Target, a DinB-like domain-containing protein from Propionibacteriaceae: MIPHLELIADGFNRLATELPTLLEGLTTEQLMWQPSPTANHIAWLAWHIARDEDAQMAVITHRTEVYLDGWVERFALPYEPTEMGYGQTIEQVRAFTPPTVELLVDHYLAVAARTSEILSSLSTGDLISIIDDPYRVTVATRLVSILNDGHQHLGQVAYLRGLLG

Starting nanobody, numbered sequentially: QVQLQESGGGLVQAGGSLRLSCAASRSDFYLYDVNWYRQPPGMQRELVATINIINVTNYADSVKGRFTISRDRARNTVYLQMNSLKPEDTGVYYCNAHRNSEILGLGDNYWGQGTQVTVSS

A model of the two together, with the target as the first chain:
């Protein structure tokens, strides 16, 4: 793996270490808890982290998302299968089907394993190529964006866990 | 506390195979990075193989192609499959499990008691 991808992989590895650890031991009630009427809950945040990583990596590779391989049915969310949470209303967030920690962790680890596989396959030429979507950024720029989104939301999970005491 | 129990060691002739097991007492063992170390007679402990929580593996050069580390989450166990064994593989094999969380300030690091592997020529 080239040094640029080693740096990116380190960022994803930190996310993969921290998110399951932050979720361990929480009850379904704690996962669904909102600190205010307009705040997201841990379950939604954890799902969103995994969904954004999965969907954005699928755009880079032109592969089918991990989520579409049995996870849609396991989550049974009242959302379209292509949704990843971006732009959802608070009513949609409240409608999240209450999950177990095991469901959230298993889903994220499956996504993280796919990300690790993808990063191991990328070349220097891949990193500078332009993604064919409305944003038209390089693959390298998109990888940083995915990391940034994941770690920002991880920080929100950590904060909510701290409020739960 | 996490307690780690190694098993599967023993005496084997050169060219033979052994499978070591590292079983843990806690159900959250799958959240740990797991390493196998070995201590040859009269030498310092050395790293042999690693497996992280997304099953990315790494090996010491001396064992690449001969040893395979794997995880069985259902059995709460990590294995070291050792093939084409050589006398230089002789030593006490230790399982090590660790988990760091900068956010929670966790620094878990646990060792097993070790299992003897002896490879005769």
């Amino acid at each position: 793996m080239i040094p640029h991808l080693e740096l990116i992989a380190d960022g994803f590895n930190r996310l993969a270490t921290e998110l399951p650890t932050l979720l361990e031991g929480l009850t379904t009630e704690q996962l669904m808890w909102q600190p205010s009427p307009t705040a997201n809950h841990i379950a939604w945040l954890a799902w969103h982290i995994a969904r954004d990583e999965d969907a954005q990596m699928a755009v880079i590779t032109h592969r089918t998302e991990v989520y579409l391989d049995g996870w849609v049915e396991r989550f049974a969310l009242p959302y379209e299968p292509t949704e990843m949470g971006y732009g959802q209303t608070i009513e949609q967030v409240r409608a999240f089907t209450p999950p177990t920690v095991e469901l959230l962790v298993d889903h994220y680890l499956a996504v993280a394993a796919r990300t690790s596989e993808i990063l191991s396959s990328l070349s220097t030429g891949d990193l500078i190529s332009i993604i064919d979507d409305p944003y038209r950024v390089t693959v390298a720029t998109r990888l940083v964006s995915i990391l940034n989104d994941g770690h920002q939301h991880l920080g929100q999970v950590a904060y909510l866990r701290g409020l739960l005491g | 506390q996490v307690q780690l129990q190694e098993s599967g060691g023993g005496l084997v002739q050169a060219g033979g195979s052994l499978r070591l097991s590292c079983a843990a007492s806690r159900s959250d063992f799958y959240l740990y990075d797991v390493n196998w170390y070995r201590q040859p007679p009269g030498m310092q402990r050395e790293l042999v193989a690693t497996i992280n929580i997304i099953n990315v593996t790494n090996y010491a050069d001396s064992v690449k192609g001969r040893f395979t580390i794997s995880r069985d989450r259902a059995r709460n166990t990590v294995y070291l499959q050792m093939n084409s064994l050589k006398p230089e593989d002789t030593g006490v094999y230790y399982c090590n499990a660790h988990r760091n969380s900068e956010i929670l300030g966790l620094g878990d690091n646990y060792w097993g008691q070790g299992t003897q592997v002896t490879v005769s020529s």

None of these binders was made or tested; all structures and binding effects are predictions.

## Candidate 1

Does mutating I to L at position 54 and I to N at 103 favour or disfavour binding?

Prediction: It strongly disfavours binding, so the starting nanobody remains the reference. No reliable pose emerges. Binder I54 originally packs against target L109 and A112, and I103 against target E18, L22, L154 and A158. Polar asparagine probably suits that largely hydrophobic patch poorly.

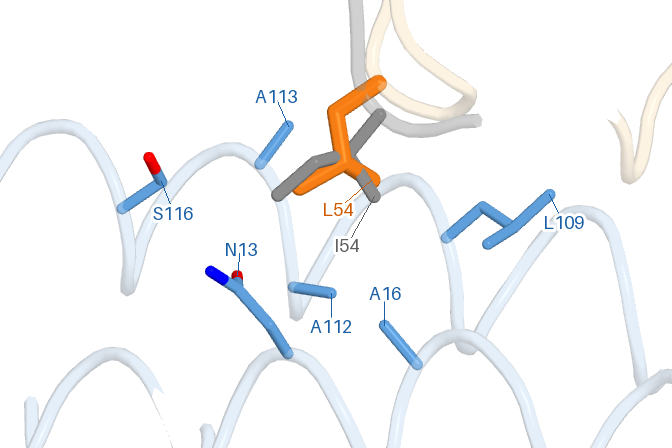
I (gray) to L (orange) at position 54, near target L109 and A112 (blue). Dashes in these pictures mark polar contacts in a single prediction; the text counts only contacts that most of the models share.

## Candidate 2

Do N to D at position 52 and G to Y at 107 raise affinity?

Prediction: No, affinity is about unchanged, and the reference stays. Neither position holds a steady target contact before or after.

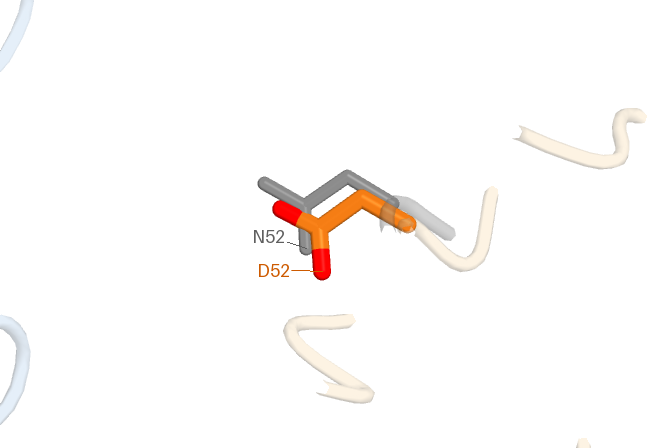
N to D at position 52, with no target residue close enough to draw.

## Candidate 3

Say we mutate Y to F at position 30, L to P at 31 and L to R at 104. Gain, loss or no real change?

Prediction: A large loss. The original residues meet target V105 and L109, E24, and L22, respectively. Proline may distort CDR1, but without a dependable pose the cause is uncertain.

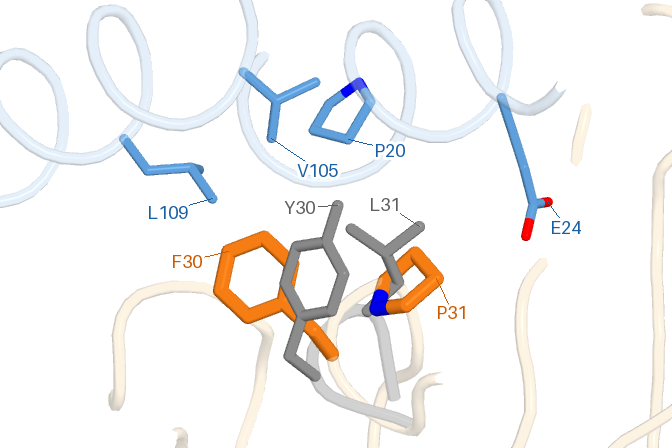
Y to F at position 30 and L to P at 31, near target E24, V105 and L109.

## Candidate 4

Would a binder with N to Y at position 52, V to F at 56 and I to L at 103 outcompete the reference?

Prediction: Yes, plausibly, and it becomes the reference. Previously making little contact, binder Y52 now packs against target N13, while F56 meets target A9 and N13 and forms a backbone hydrogen bond with S116. Binder L103 keeps isoleucine's partners and adds a backbone hydrogen bond with target E18.

Binder D33 and I53 also gain hydrogen bonds to target N13, although CDR1 loses packing on target V105 and E24. The aromatic rings may cover more helical surface, but no mutation earns sole credit.

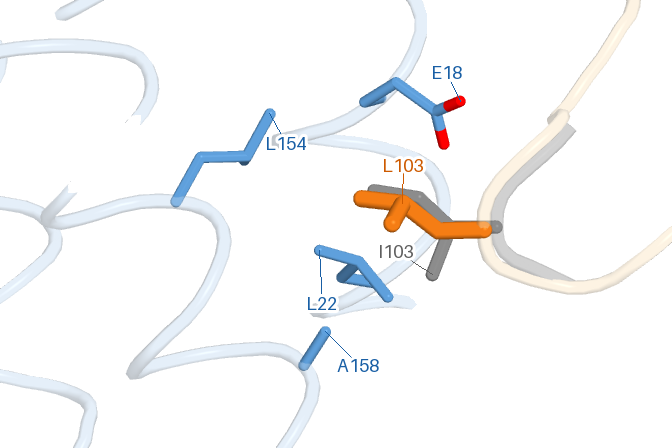
I to L at position 103, near target E18, L22, L154 and A158.

## Candidate 5

Do L to I at position 31, I to Y at 54 and R to Q at 99 reduce binding?

Prediction: Yes, sharply, leaving no credible pose. In the reference, L31 rests on target P20, and I54 sits among target F12, N13, A112 and S116, where tyrosine may not fit. Neutral glutamine also cannot reproduce R99's salt bridge with target E24.

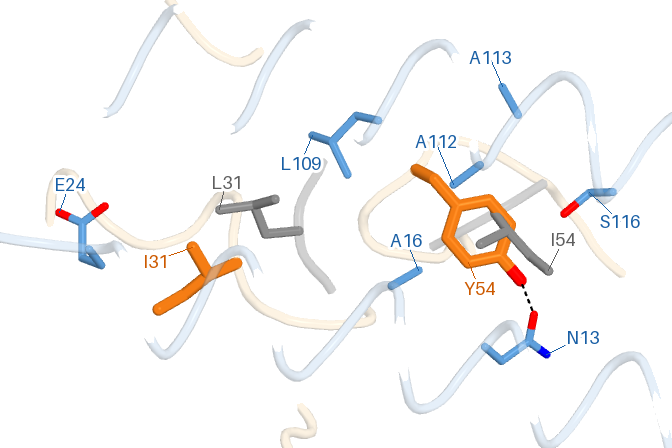
I to Y at position 54 and L to I at 31, near target E24, A112 and S116.

## Candidate 6

Does the binder lose affinity with D to N at position 33, R to H at 99 and L to R at 104?

Prediction: Yes, a great deal. Reference D33 hydrogen-bonds to target N13, R99 engages target T21 and E24, and L104 lies against target T21 and L22. The candidate cannot be placed reliably; weakened polar contacts are one possible reason.

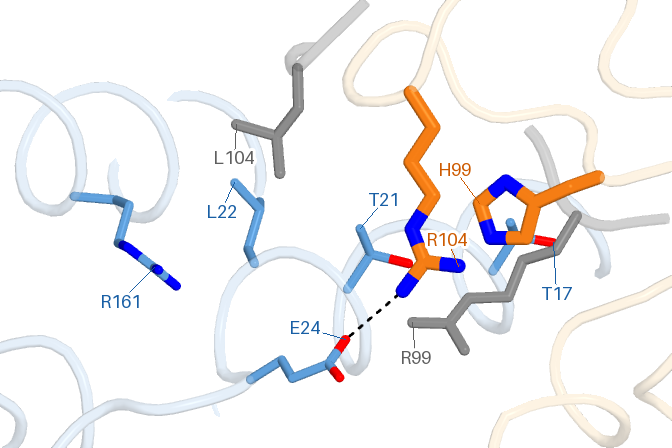
R to H at position 99 and L to R at 104, near target T21, E24 and R161.

## Candidate 7

Do I to N at position 54 and N to R at 58 favour or disfavour binding?

Prediction: They strongly disfavour it, despite a new salt bridge from R58 to target E6. Binder N54 still contacts target N13 and A112 and adds A16, but loses F12 and S116. Binder D33 and I53 lose their hydrogen bonds to target N13, suggesting that isoleucine supports the surrounding network.

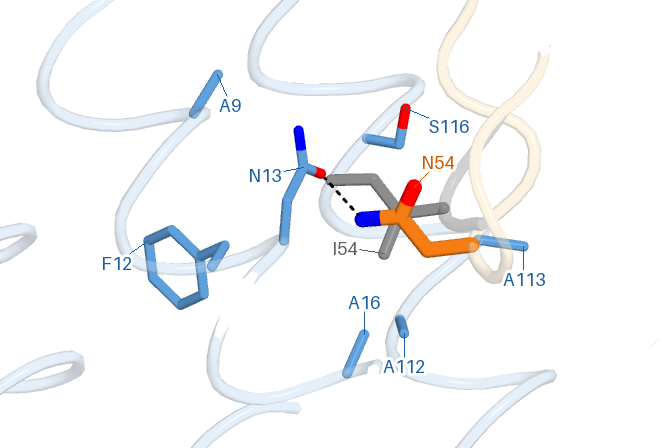
I to N at position 54, near target F12, N13, A112 and S116.

## Candidate 8

Are N to K at position 58 and L to K at 104 a gain-of-affinity pair?

Prediction: Yes, affinity improves, making this the reference. K58 packs against target E6, which asparagine only grazed. K104 retains contact with target T21 and L22, presumably through its hydrocarbon stem, despite the target's positive R161 nearby. Binder Y52 and I53 add packing on target A9 and T17, respectively. Neither lysine's effect is isolated.

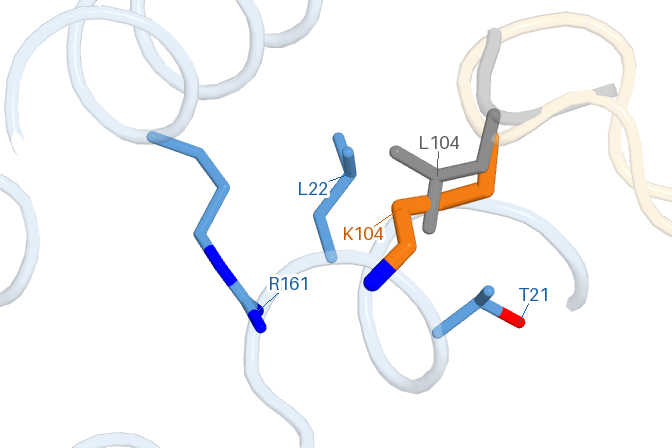
L to K at position 104, near target T21, L22 and R161.

## Candidate 9

Suppose we mutate Y to W at position 30, L to V at 31 and D to L at 33. Gain, loss or no real change?

Prediction: A large loss, with no trustworthy pose. These CDR1 positions contact target L109, P20 and N13, respectively, in the reference. Leucine's side chain cannot replace aspartate's hydrogen bond, which may contribute.

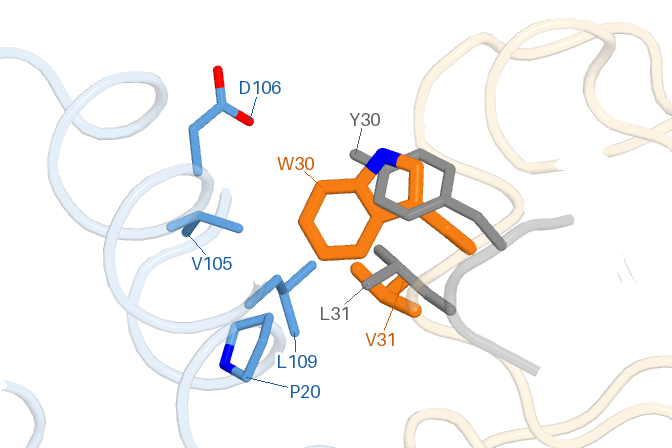
Y to W at position 30 and L to V at 31, near target P20 and L109.

## Candidate 10

Would a binder with N to G at position 55 and G to Y at 107 outcompete the reference?

Prediction: Plausibly not; they look evenly matched, so the reference stays. Position 55 only brushes target S116 either way, and position 107 again finds no steady partner.

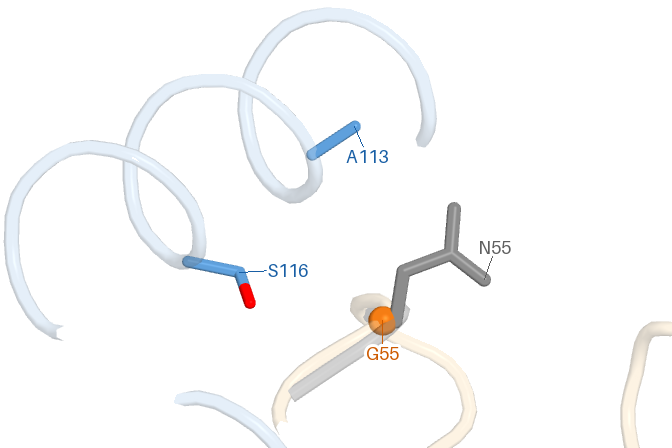
N to G at position 55, near target A113 and S116.

## Candidate 11

Do Y to V at position 30, I to T at 53 and N to L at 100 reduce binding?

Prediction: Yes, greatly, and the pose becomes unresolved. Reference N100 hardly reaches the target, whereas Y30 covers target L109 and I53 covers target A16 and T17. Smaller side chains may sacrifice that packing.

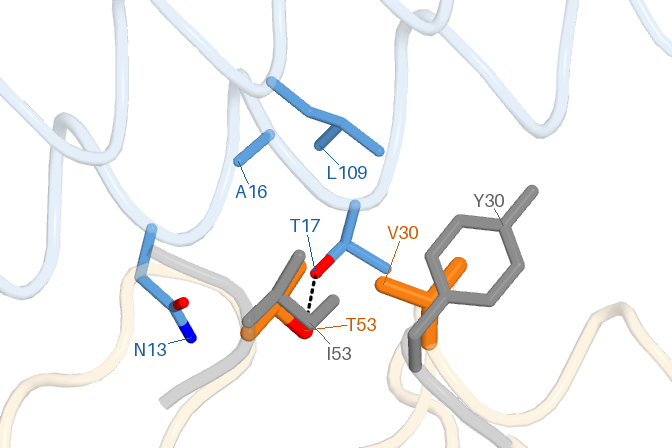
I to T at position 53 and Y to V at 30, near target A16, T17 and L109.

## Candidate 12

Is affinity lost with L to F at position 31, F to M at 56 and E to Y at 102?

Prediction: Yes, affinity falls. F31 adds target V105, M56 trades target E6 for M1, and Y102 keeps the backbone hydrogen bond with target E18. However, binder Y52, I54 and K58 lose packing on target A9, F12 and E6, respectively, perhaps outweighing the additions.

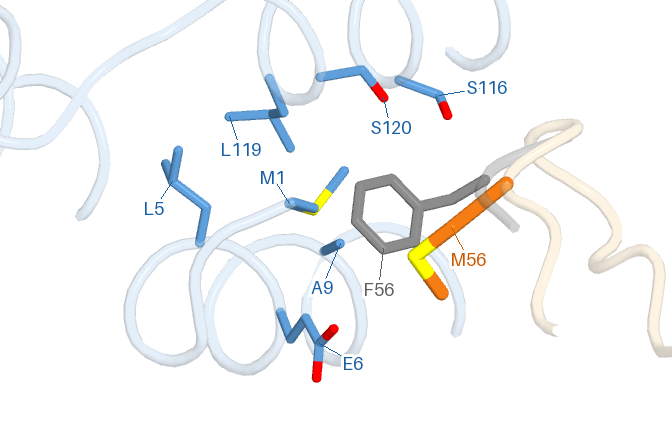
F to M at position 56, near target M1, E6, A9 and S116.

## Candidate 13

Do I to Y at position 53 and F to P at 56 favour or disfavour binding?

Prediction: They heavily disfavour it, yielding no convincing pose. Reference I53 and F56 make backbone hydrogen bonds with target N13 and S116, respectively. Tyrosine's bulk or proline's constrained backbone could upset this arrangement.

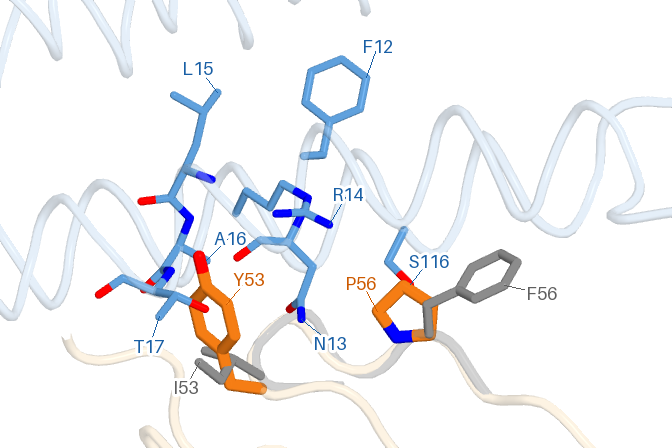
F to P at position 56 and I to Y at 53, laid onto the reference pose near target N13 and S116.

## Candidate 14

Do I to V at position 54, N to G at 55 and F to K at 56 raise affinity?

Prediction: No, it drops steeply, and no pose is dependable. Candidate 10 tolerates G55, so suspicion falls on shrinking I54 beside target F12 or removing F56's ring from target E6 and A9.

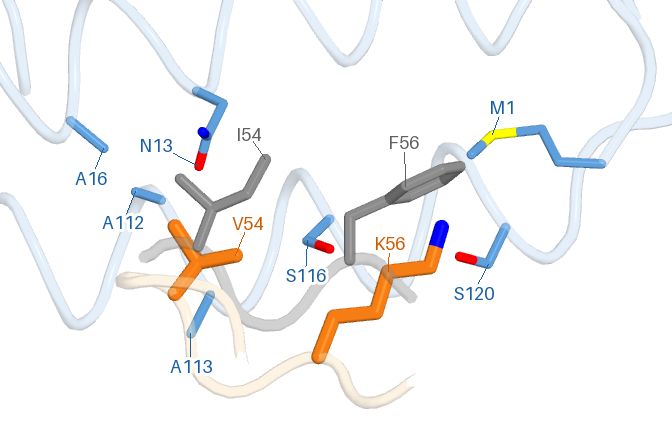
I to V at position 54 and F to K at 56, near target N13, A112 and S116.

## Candidate 15

Say we mutate Y to D at position 52, L to I at 103 and K to L at 104. Gain, loss or no real change?

Prediction: A large loss, without a reliable pose. Positions 103 and 104, beside target L22, regain their starting residues. D52 is tolerated in candidate 2, but here replaces a ring lying against target A9 and N13, which may explain the difference.

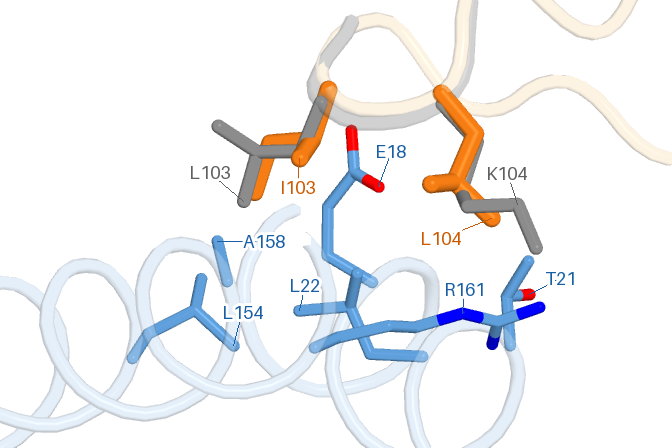
L to I at position 103 and K to L at 104, near target E18, L22 and R161.

## What the target wants

Candidate 8 is best overall, predicted to bind far better than the start, with moderate confidence in its interface: QVQLQESGGGLVQAGGSLRLSCAASRSDFYLYDVNWYRQPPGMQRELVATIYIINFTKYADSVKGRFTISRDRARNTVYLQMNSLKPEDTGVYYCNAHRNSELKGLGDNYWGQGTQVTVSS

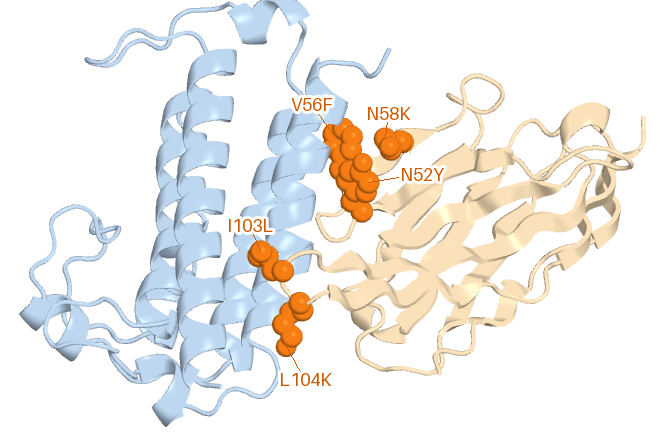
The final complex, with the target pale blue, the binder pale orange and mutated side chains as orange spheres.

The predictions favour hydrophobic CDR2 packing around target A9, N13 and A16: aromatics at binder positions 52 and 56, and isoleucines at 53 and 54. They also favour leucine at 103 against target L22, L154 and A158, and lysines at binder positions 58 and 104. Binder Y30 and L31 supply further packing, while charged D33 and R99 engage target N13 and E24.

The predictions argue against replacing I54, putting proline at 31 or 56, making 103 polar, or using arginine at 104. Because mutations always come in groups here, each individual preference remains an inference.